Reading a nanobody interface on a Paenibacillus wynnii VOC protein

A phenylalanine on one of the target's helices is the landmark of this site, with several side chains of the starting nanobody gathered around it. The target is a VOC domain-containing protein from Paenibacillus wynnii, possibly just one domain of it. All structures and outcomes here come from computation, with nothing measured at the bench.

Target sequence: MLRVATVEIPVTDLDESISWYSKYLGTTILTKTNHTAMLTCSTTNSPGNPTLYLVETSDNERLSFRSSHTGITHSVIDFYVPDLESFHAFLAENGVQVSPLHLFPDTKGLGGFGFSDSSGNSFGATNIVHS

Starting nanobody: EVQLVESGGGLVQPGGSLRLSCTTSTSLSRILYMGWYRQAPGKQRELVASIFGDGSTNYADSMKGRFTISRDNARNTVFLEMNNLTTEDTAVYYCNAFAWSEEGYPKSYWGQGTQVTVSS

The predicted pose of the binder on its target:
Amino acid sequence: MLRVATVEIPVTDLDESISWYSKYLGTTILTKTNHTAMLTCSTTNSPGNPTLYLVETSDNERLSFRSSHTGITHSVIDFYVPDLESFHAFLAENGVQVSPLHLFPDTKGLGGFGFSDSSGNSFGATNIVHS
Amino acid sequence: EVQLVESGGGLVQPGGSLRLSCTTSTSLSRILYMGWYRQAPGKQRELVASIFGDGSTNYADSMKGRFTISRDNARNTVFLEMNNLTTEDTAVYYCNAFAWSEEGYPKSYWGQGTQVTVSS
């Protein structure tokens, strides 16, 4: 069965980004070179959890896209966080760029929000489990 | 699993002071932030104070100047110093931590609470 093994992420400054990802996404380093780092969010070594591969680049392209139909900018990767409200508060208090927290009515707190890393990549956070 | 143990509650006269402690089963370096909440009889739980991993603090407006949150990383302990207490501060005080789980995402953990009673 095919699975997502790795997500590759362009970053502006590798060492700064390693620190950012450790602080805000709880990553640890699997391997590092002069211009790349393989990170994991998981302590369980689950084969279903993709790794994050940071690639330092002077290029300006970052992870996002704009829908031509709605004008909305979309994140490429959404992270699962069961306590969404606390994570939003944590990021906002520490000066991370966040969108408003959006909760769906009649779901008792299911929803999501967007945030950006220090290099300008756009991500989402959600407590929704897709099965 | 993160476990939290509160202590330091008790009975105090108005104008008095108390120091609450919350000891964690894990290093404070794994904790994104800790907070103190309280719940008075018949009222909703409310935030009192929080302290983040970088040491920055946040206080509810009604607590500013009277209460101080701090931490001792060597003892894995967070403190709430409460001064100039009034009967309106009577509540069960709960420690909360938002911390990395073994599953790789952060989640909230709660202590069982400690009673603070301010009575004249």

Numbering runs sequentially along each chain, without an antibody scheme. The landmark is target Phe90, initially met by the binder's Leu32, Tyr33 and Phe52. The binder's CDR3 stretches from that helix to the target's Gly26 and Thr43 loops. Each round makes swaps in the current lead, meaning the best design so far, and is compared with it.

1. Swap in Leu28 to Gly and Leu32 to Thr, both in CDR1, and the binder ends up a much stronger predicted binder. Position 28 has no steady target contact either way. Leu32 lies against target Phe90, whereas the smaller, polar Thr only grazes target Ser22 and Lys23. Binder Tyr33 loses its hydrogen bond to target Ser86, but binder Arg30 gains one to the target's Gly26 backbone, and framework Tyr37 gains one to target Glu93. A trimmer, more flexible loop may let the binder settle differently, though neither swap can be credited alone. Both carry forward.

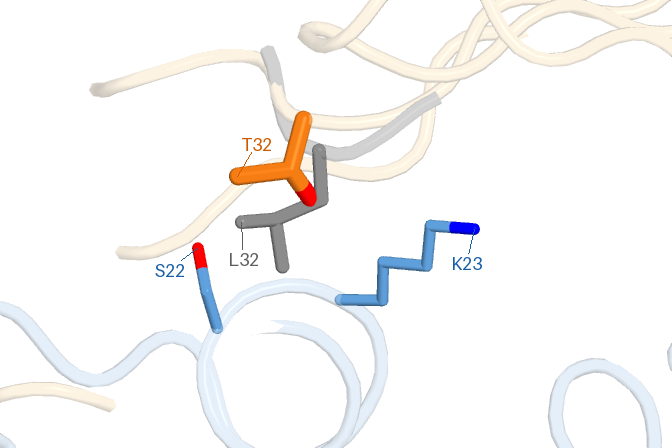
Leu32 to Thr near target Ser22 and Lys23, with the old binder laid onto the new pose; in the close-ups the old side chain is gray, the new one orange and target residues blue. Here and below, any dashes link polar atoms that lie close in one sampled model; only those that persist from model to model count as bonds in the text.

2. Phe52 to Leu with Tyr105 to Asn is worth a look, because it badly impairs predicted binding. In CDR2, Phe52 nestles among target Lys23, Tyr24, Phe90 and Asn94, while Tyr105 in CDR3 covers target Tyr80 and Pro82. The variant has no trustworthy placement on the target. Losing broad aromatic surface is a plausible cause, but either swap could be responsible. Both are dropped.

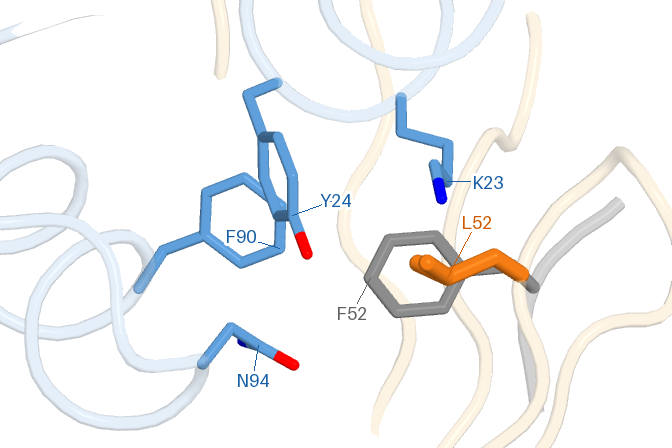
Phe52 to Leu beside target Lys23, Tyr24, Phe90 and Asn94.

3. Tyr33 to Asn and Gly104 to Leu: predicted binding deteriorates sharply versus the current lead. Asn33 still meets target Phe90. In CDR3, Gly104 skims target Cys41, and Leu instead presses against target Ser42. Binder Glu102 loses its backbone hydrogen bonds to target Ser42 and Thr43, despite gains for CDR2 around target Glu93 and Asn94. A bulky replacement for glycine may disturb the loop tip, although the pair doesn't prove it. Neither swap is kept.

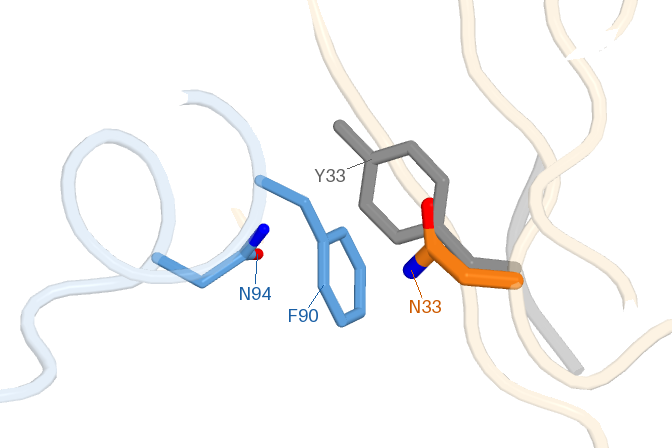
Tyr33 to Asn beside target Phe90 and Asn94.

4. The thing to know about Thr32 to Ser with Pro106 to Ala is that it greatly weakens the modelled interaction. Thr32 only brushes target Ser22 and Lys23, but Pro106 in CDR3 rests on target Val81 and Phe87. No reliable complex emerges afterward. Alanine offers less nonpolar surface and frees a backbone that proline restrains, which could matter, as could the methyl group lost at 32. The current lead stays.

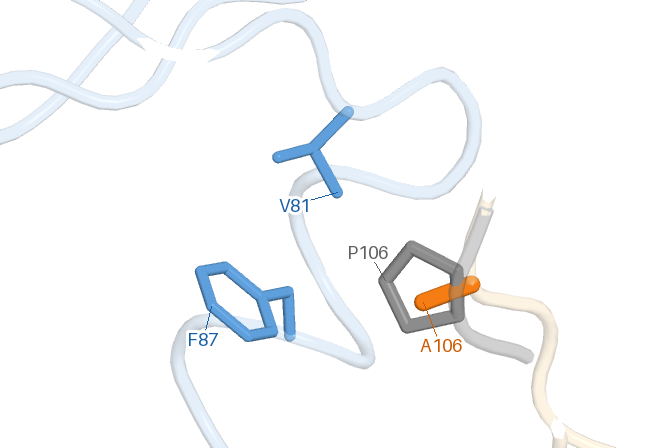
Pro106 to Ala beside target Val81 and Phe87.

5. Swap in Pro106 to Phe alone and you get a weaker predicted binder. The ring keeps contact with target Phe87 but leaves Val81 for Tyr24, Leu25 and Gly26, and the pose shifts. Binder Trp100 loses its hold on target Tyr24 and Leu25, and binder Glu102 loses its bond to target Ser42. New contacts elsewhere don't compensate. It looks as though two large rings are competing for one patch, and the swap is set aside.

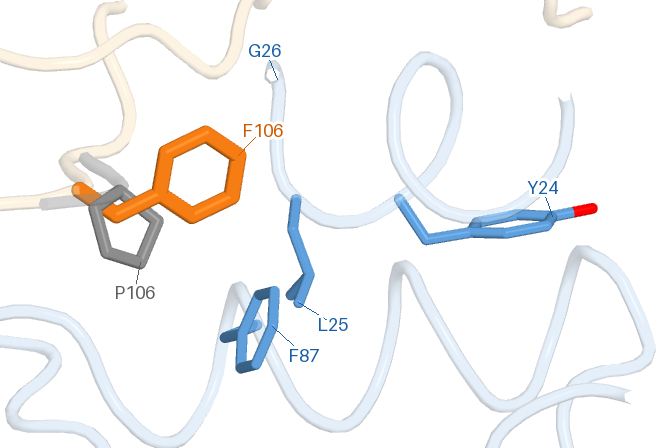
Pro106 to Phe with target Tyr24, Leu25, Gly26 and Phe87, the old binder laid onto the new pose.

6. Ser56 to Asp, Asn58 to Lys and Lys107 to Arg are worth a look, because together they don't really move predicted binding. In CDR2, Asp56 turns a hydrogen bond with target Lys23 into a salt bridge, and Lys58 trades a faint touch on target Glu93 for a hydrogen bond to the Asn94 backbone. CDR3 position 107 stays at the fringe of target Asp83. Polar contacts like these may do little more than repay the cost of shedding water. None is adopted.

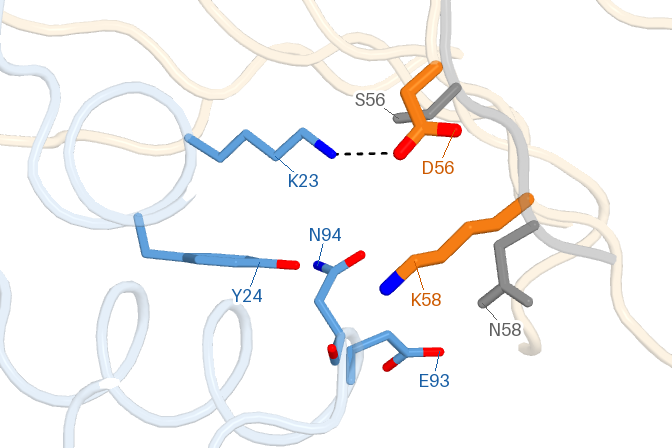
Ser56 to Asp and Asn58 to Lys near target Lys23, Tyr24, Glu93 and Asn94.

7. Arg30 to Leu: predicted binding falls far below the current lead's. This CDR1 arginine hydrogen-bonds to the target's Gly26 backbone, while leucine finds no steady contact. A new bond from binder Ser50 to target Asn94 doesn't rescue it. Since this is a lone swap, it is good evidence that the position matters, probably because a long, positively charged donor suits the target's backbone oxygens. Arg30 stays.

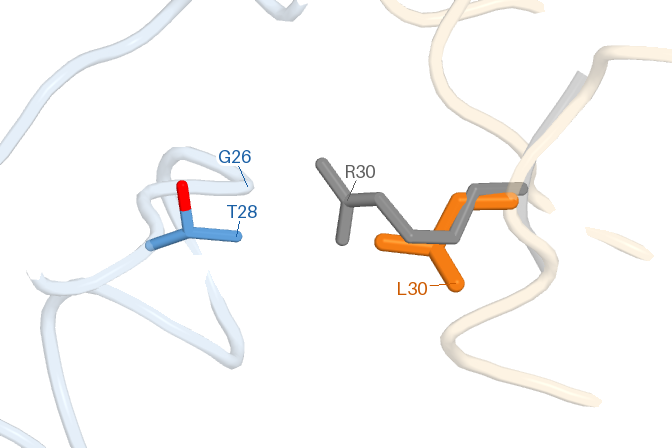
Arg30 to Leu near target Gly26 and Thr28.

8. The thing to know about Trp100 to Phe is that it strengthens the predicted interaction. In CDR3, tryptophan covers target Tyr24, Leu25 and Gly26, and phenylalanine retains Leu25 and Gly26. Meanwhile, binder Arg30 reaches target Thr43 and binder Phe98 meets target Ser86. The smaller ring may fit this patch more comfortably and let its neighbors close in. Phe100 joins the current lead.

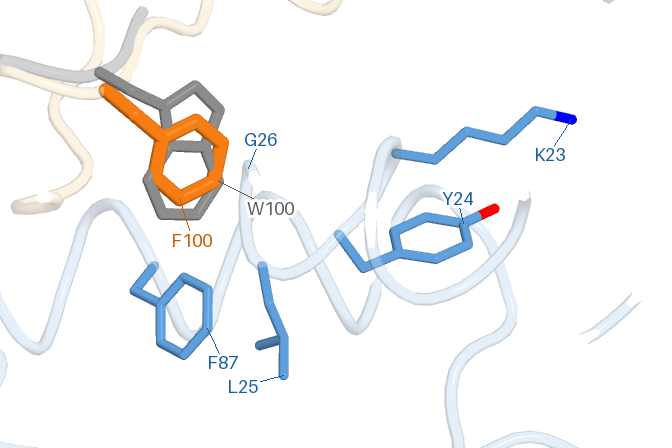
Trp100 to Phe with target Lys23, Tyr24, Leu25, Gly26 and Phe87.

9. Swap in Tyr33 to Thr and Phe98 to Tyr, and the design is expected to bind much like the current lead. Thr33 still touches target Phe90, and Tyr98 in CDR3 lies against target Ser86, Phe87 and Phe90 just as Phe did. Binder Thr32 gains contact with that Phe90 as binder Phe52 loses it, and binder Asn58 bonds to the target's Glu93 backbone. A large ring at 33 seems dispensable, but the pair isn't taken up.

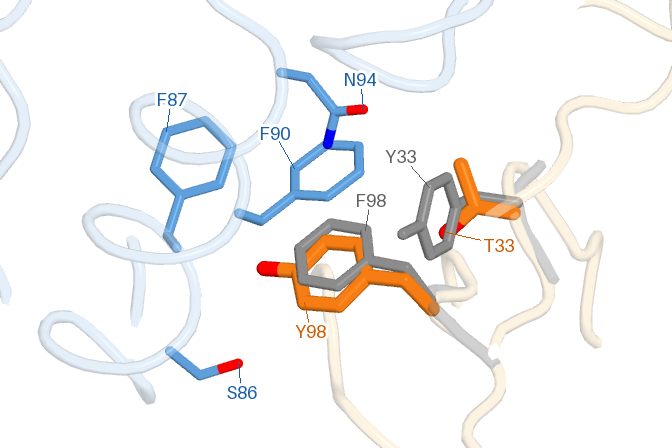
Phe98 to Tyr and Tyr33 to Thr beside target Ser86, Phe87, Phe90 and Asn94.

10. Tyr33 to Thr, Pro106 to Phe and Ser108 to Ala are worth a look, because together they improve predicted binding. Thr33 keeps target Phe90, and Ala108, like the serine, makes only glancing contact near target Ser86. Phe106 leaves target Val81 to lie along Ser86, Phe87 and Phe90, taking over Ser86 and Phe87 from binder Phe98. That is a different seat from round 5. The smaller residues now at 33 and 100 may make room for it, though no variant isolates the cause. All three carry forward.

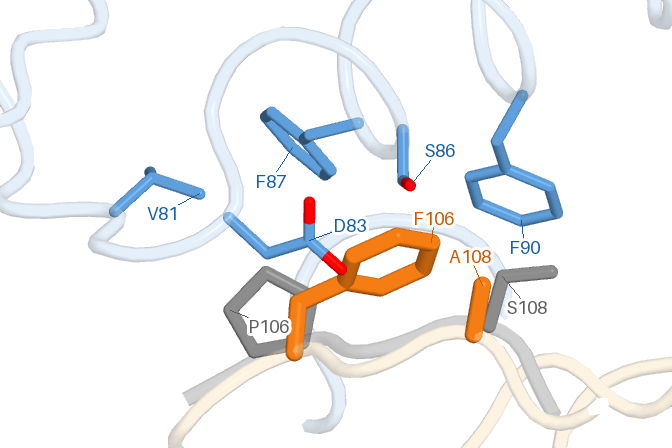
Pro106 to Phe and Ser108 to Ala with target Val81, Asp83, Ser86, Phe87 and Phe90.

11. Glu102 to Asp, Gly104 to Tyr and Phe106 to Arg, all in CDR3: predicted binding deteriorates severely. Beforehand, Glu102 makes backbone hydrogen bonds with target Ser42 and Thr43, Gly104 skims target Cys41 and Ser42, and Phe106 covers the target's Phe87 and Phe90. Afterward, no dependable pose is found. A charge on that aromatic patch and bulk at the loop tip are both reasonable suspects. All are discarded.

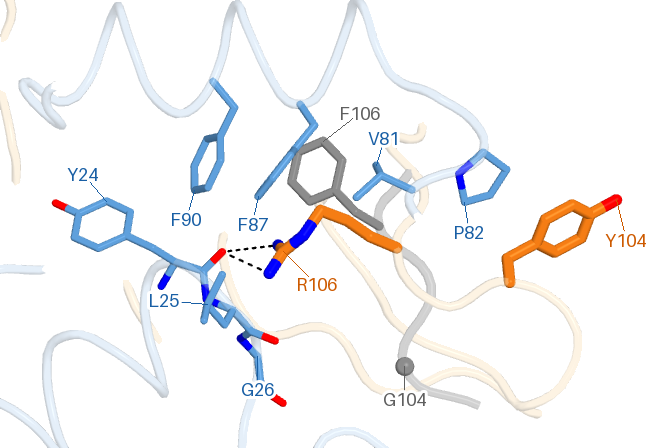
Phe106 to Arg and Gly104 to Tyr near target Tyr24, Leu25, Gly26, Val81, Pro82, Phe87 and Phe90.

12. The thing to know about Arg30 to Gly, Glu102 to Asp and Tyr105 to Phe is that the set weakens the modelled interaction. Gly30 gives up the arginine's bond to target Gly26. Asp102 keeps the bond to target Ser42 and the backbone pairing with Thr43, but loses a further bond to Thr43. Phe105 still covers target Tyr80 and Pro82. Given round 7, I would suspect the missing arginine first, without clearing the others. The current lead stands.

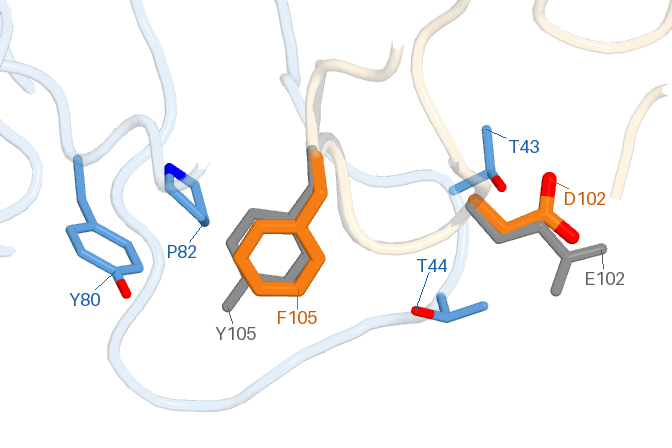
Glu102 to Asp and Tyr105 to Phe with target Thr43, Thr44, Tyr80 and Pro82.

13. Swap in Phe98 to Met and Phe106 to Asn, and the result is a far weaker predicted binder. Both original rings meet target Phe90, with Phe106 also spanning target Ser86 and Phe87. Without them, the complex can't be modelled with confidence. A flexible chain and a small amide are probably poor substitutes on this aromatic helix face, though their shares can't be separated. Neither is kept.

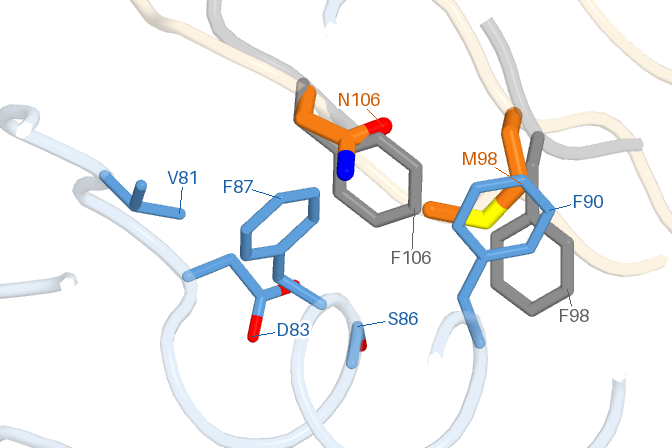
Phe106 to Asn and Phe98 to Met near target Val81, Asp83, Ser86, Phe87 and Phe90.

14. Thr33 to Asn with Phe98 to Tyr is worth a look, because it improves predicted binding. Both positions lie against target Phe90 before and after, so the contacts don't explain the gain. Each residue has appeared before: Tyr98 in the neutral round 9, and Asn33 in the poor round 3, which now casts more suspicion on Leu104. Both swaps enter the current lead.

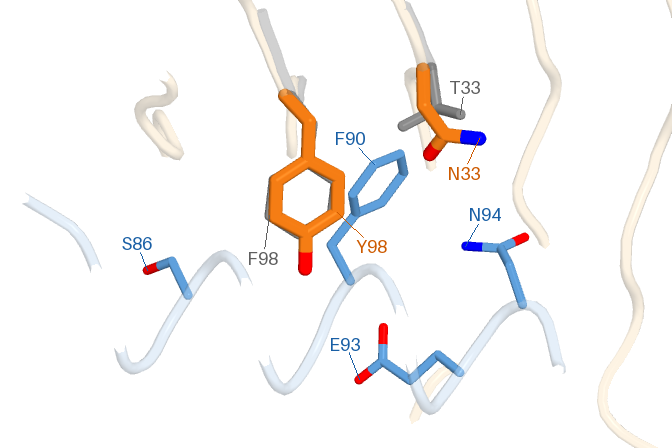
Phe98 to Tyr and Thr33 to Asn beside target Ser86, Phe90, Glu93 and Asn94.

15. Ser56 to Asp and Asn58 to Arg: predicted binding holds about steady. Asp56 again replaces a hydrogen bond to target Lys23 with a salt bridge. Arg58 keeps the asparagine's bond to the target's Glu93 backbone and also lies against Asn94, bonding to its backbone. As in round 6, richer polar contacts here bring no clear benefit, and the swaps are left out.

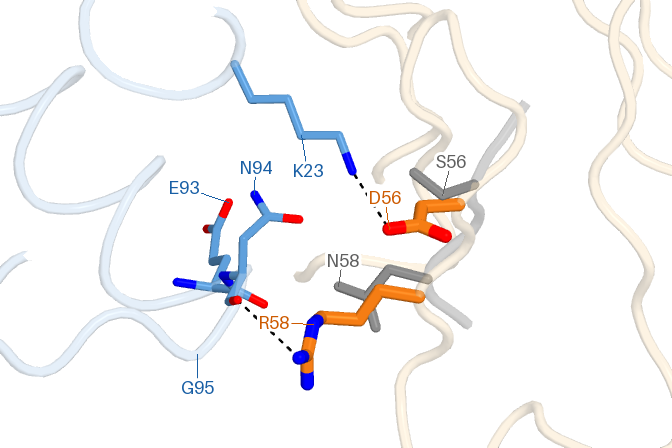
Asn58 to Arg and Ser56 to Asp near target Lys23, Glu93, Asn94 and Gly95.

16. The thing to know about Arg30 to Lys with Glu103 to Gln is that it leaves the predicted interaction essentially alone. Arg30, by now bonded to the target's Ser22 backbone, gives way to a lysine that only grazes target Ser22 and Thr28. CDR3 position 103 brushes target Cys41, Ser42 and Thr44 either way. Since lysine is tolerated where leucine is not, length and positive charge may matter more at 30 than one particular hydrogen bond. Neither swap is adopted.

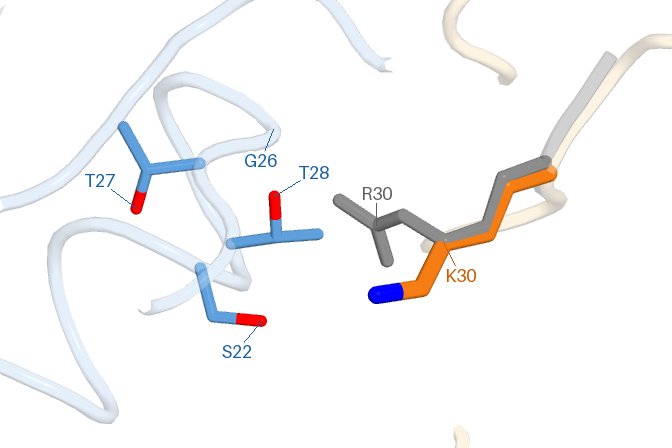
Arg30 to Lys near target Ser22, Gly26, Thr27 and Thr28.

The best design overall comes from round 14. It carries Gly28, Thr32, Asn33, Tyr98, Phe100, Phe106 and Ala108, and is predicted to bind far better than the start, with a confidently modelled interface.

Final nanobody: EVQLVESGGGLVQPGGSLRLSCTTSTSGSRITNMGWYRQAPGKQRELVASIFGDGSTNYADSMKGRFTISRDNARNTVFLEMNNLTTEDTAVYYCNAYAFSEEGYFKAYWGQGTQVTVSS

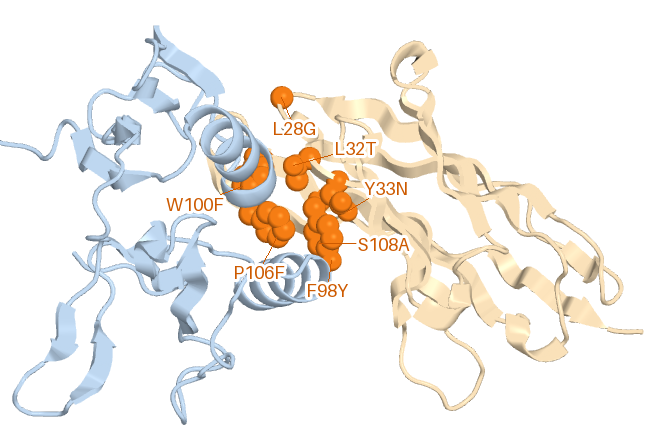
The whole final complex, with the target pale blue, the binder pale orange and side chains that differ from the start as orange spheres.

So what does this target want? The predictions favor aromatic rings at binder positions 52, 98 and 106 around target Phe90, with smaller polar residues at 32 and 33 alongside. They favor Phe over Trp at 100, against target Leu25 and Gly26, and Phe106 appears in an improved design only once its neighbors are smaller. Keep a ring at 105 over target Tyr80 and Pro82, a long basic residue at 30, and the backbone bonds from Glu102 to target Ser42 and Thr43. Binder Tyr37, Asp54, Ser56 and Asn58 supply polar contacts to target Glu93 and Lys23, but adding charge at 56 and 58 brings no predicted gain.

The predictions argue against Leu at 30, Phe106 alongside Trp100, bulk at 104, and stripping the rings from the aromatic positions. The last two warnings rest on combined swaps, so they are less certain for any single residue.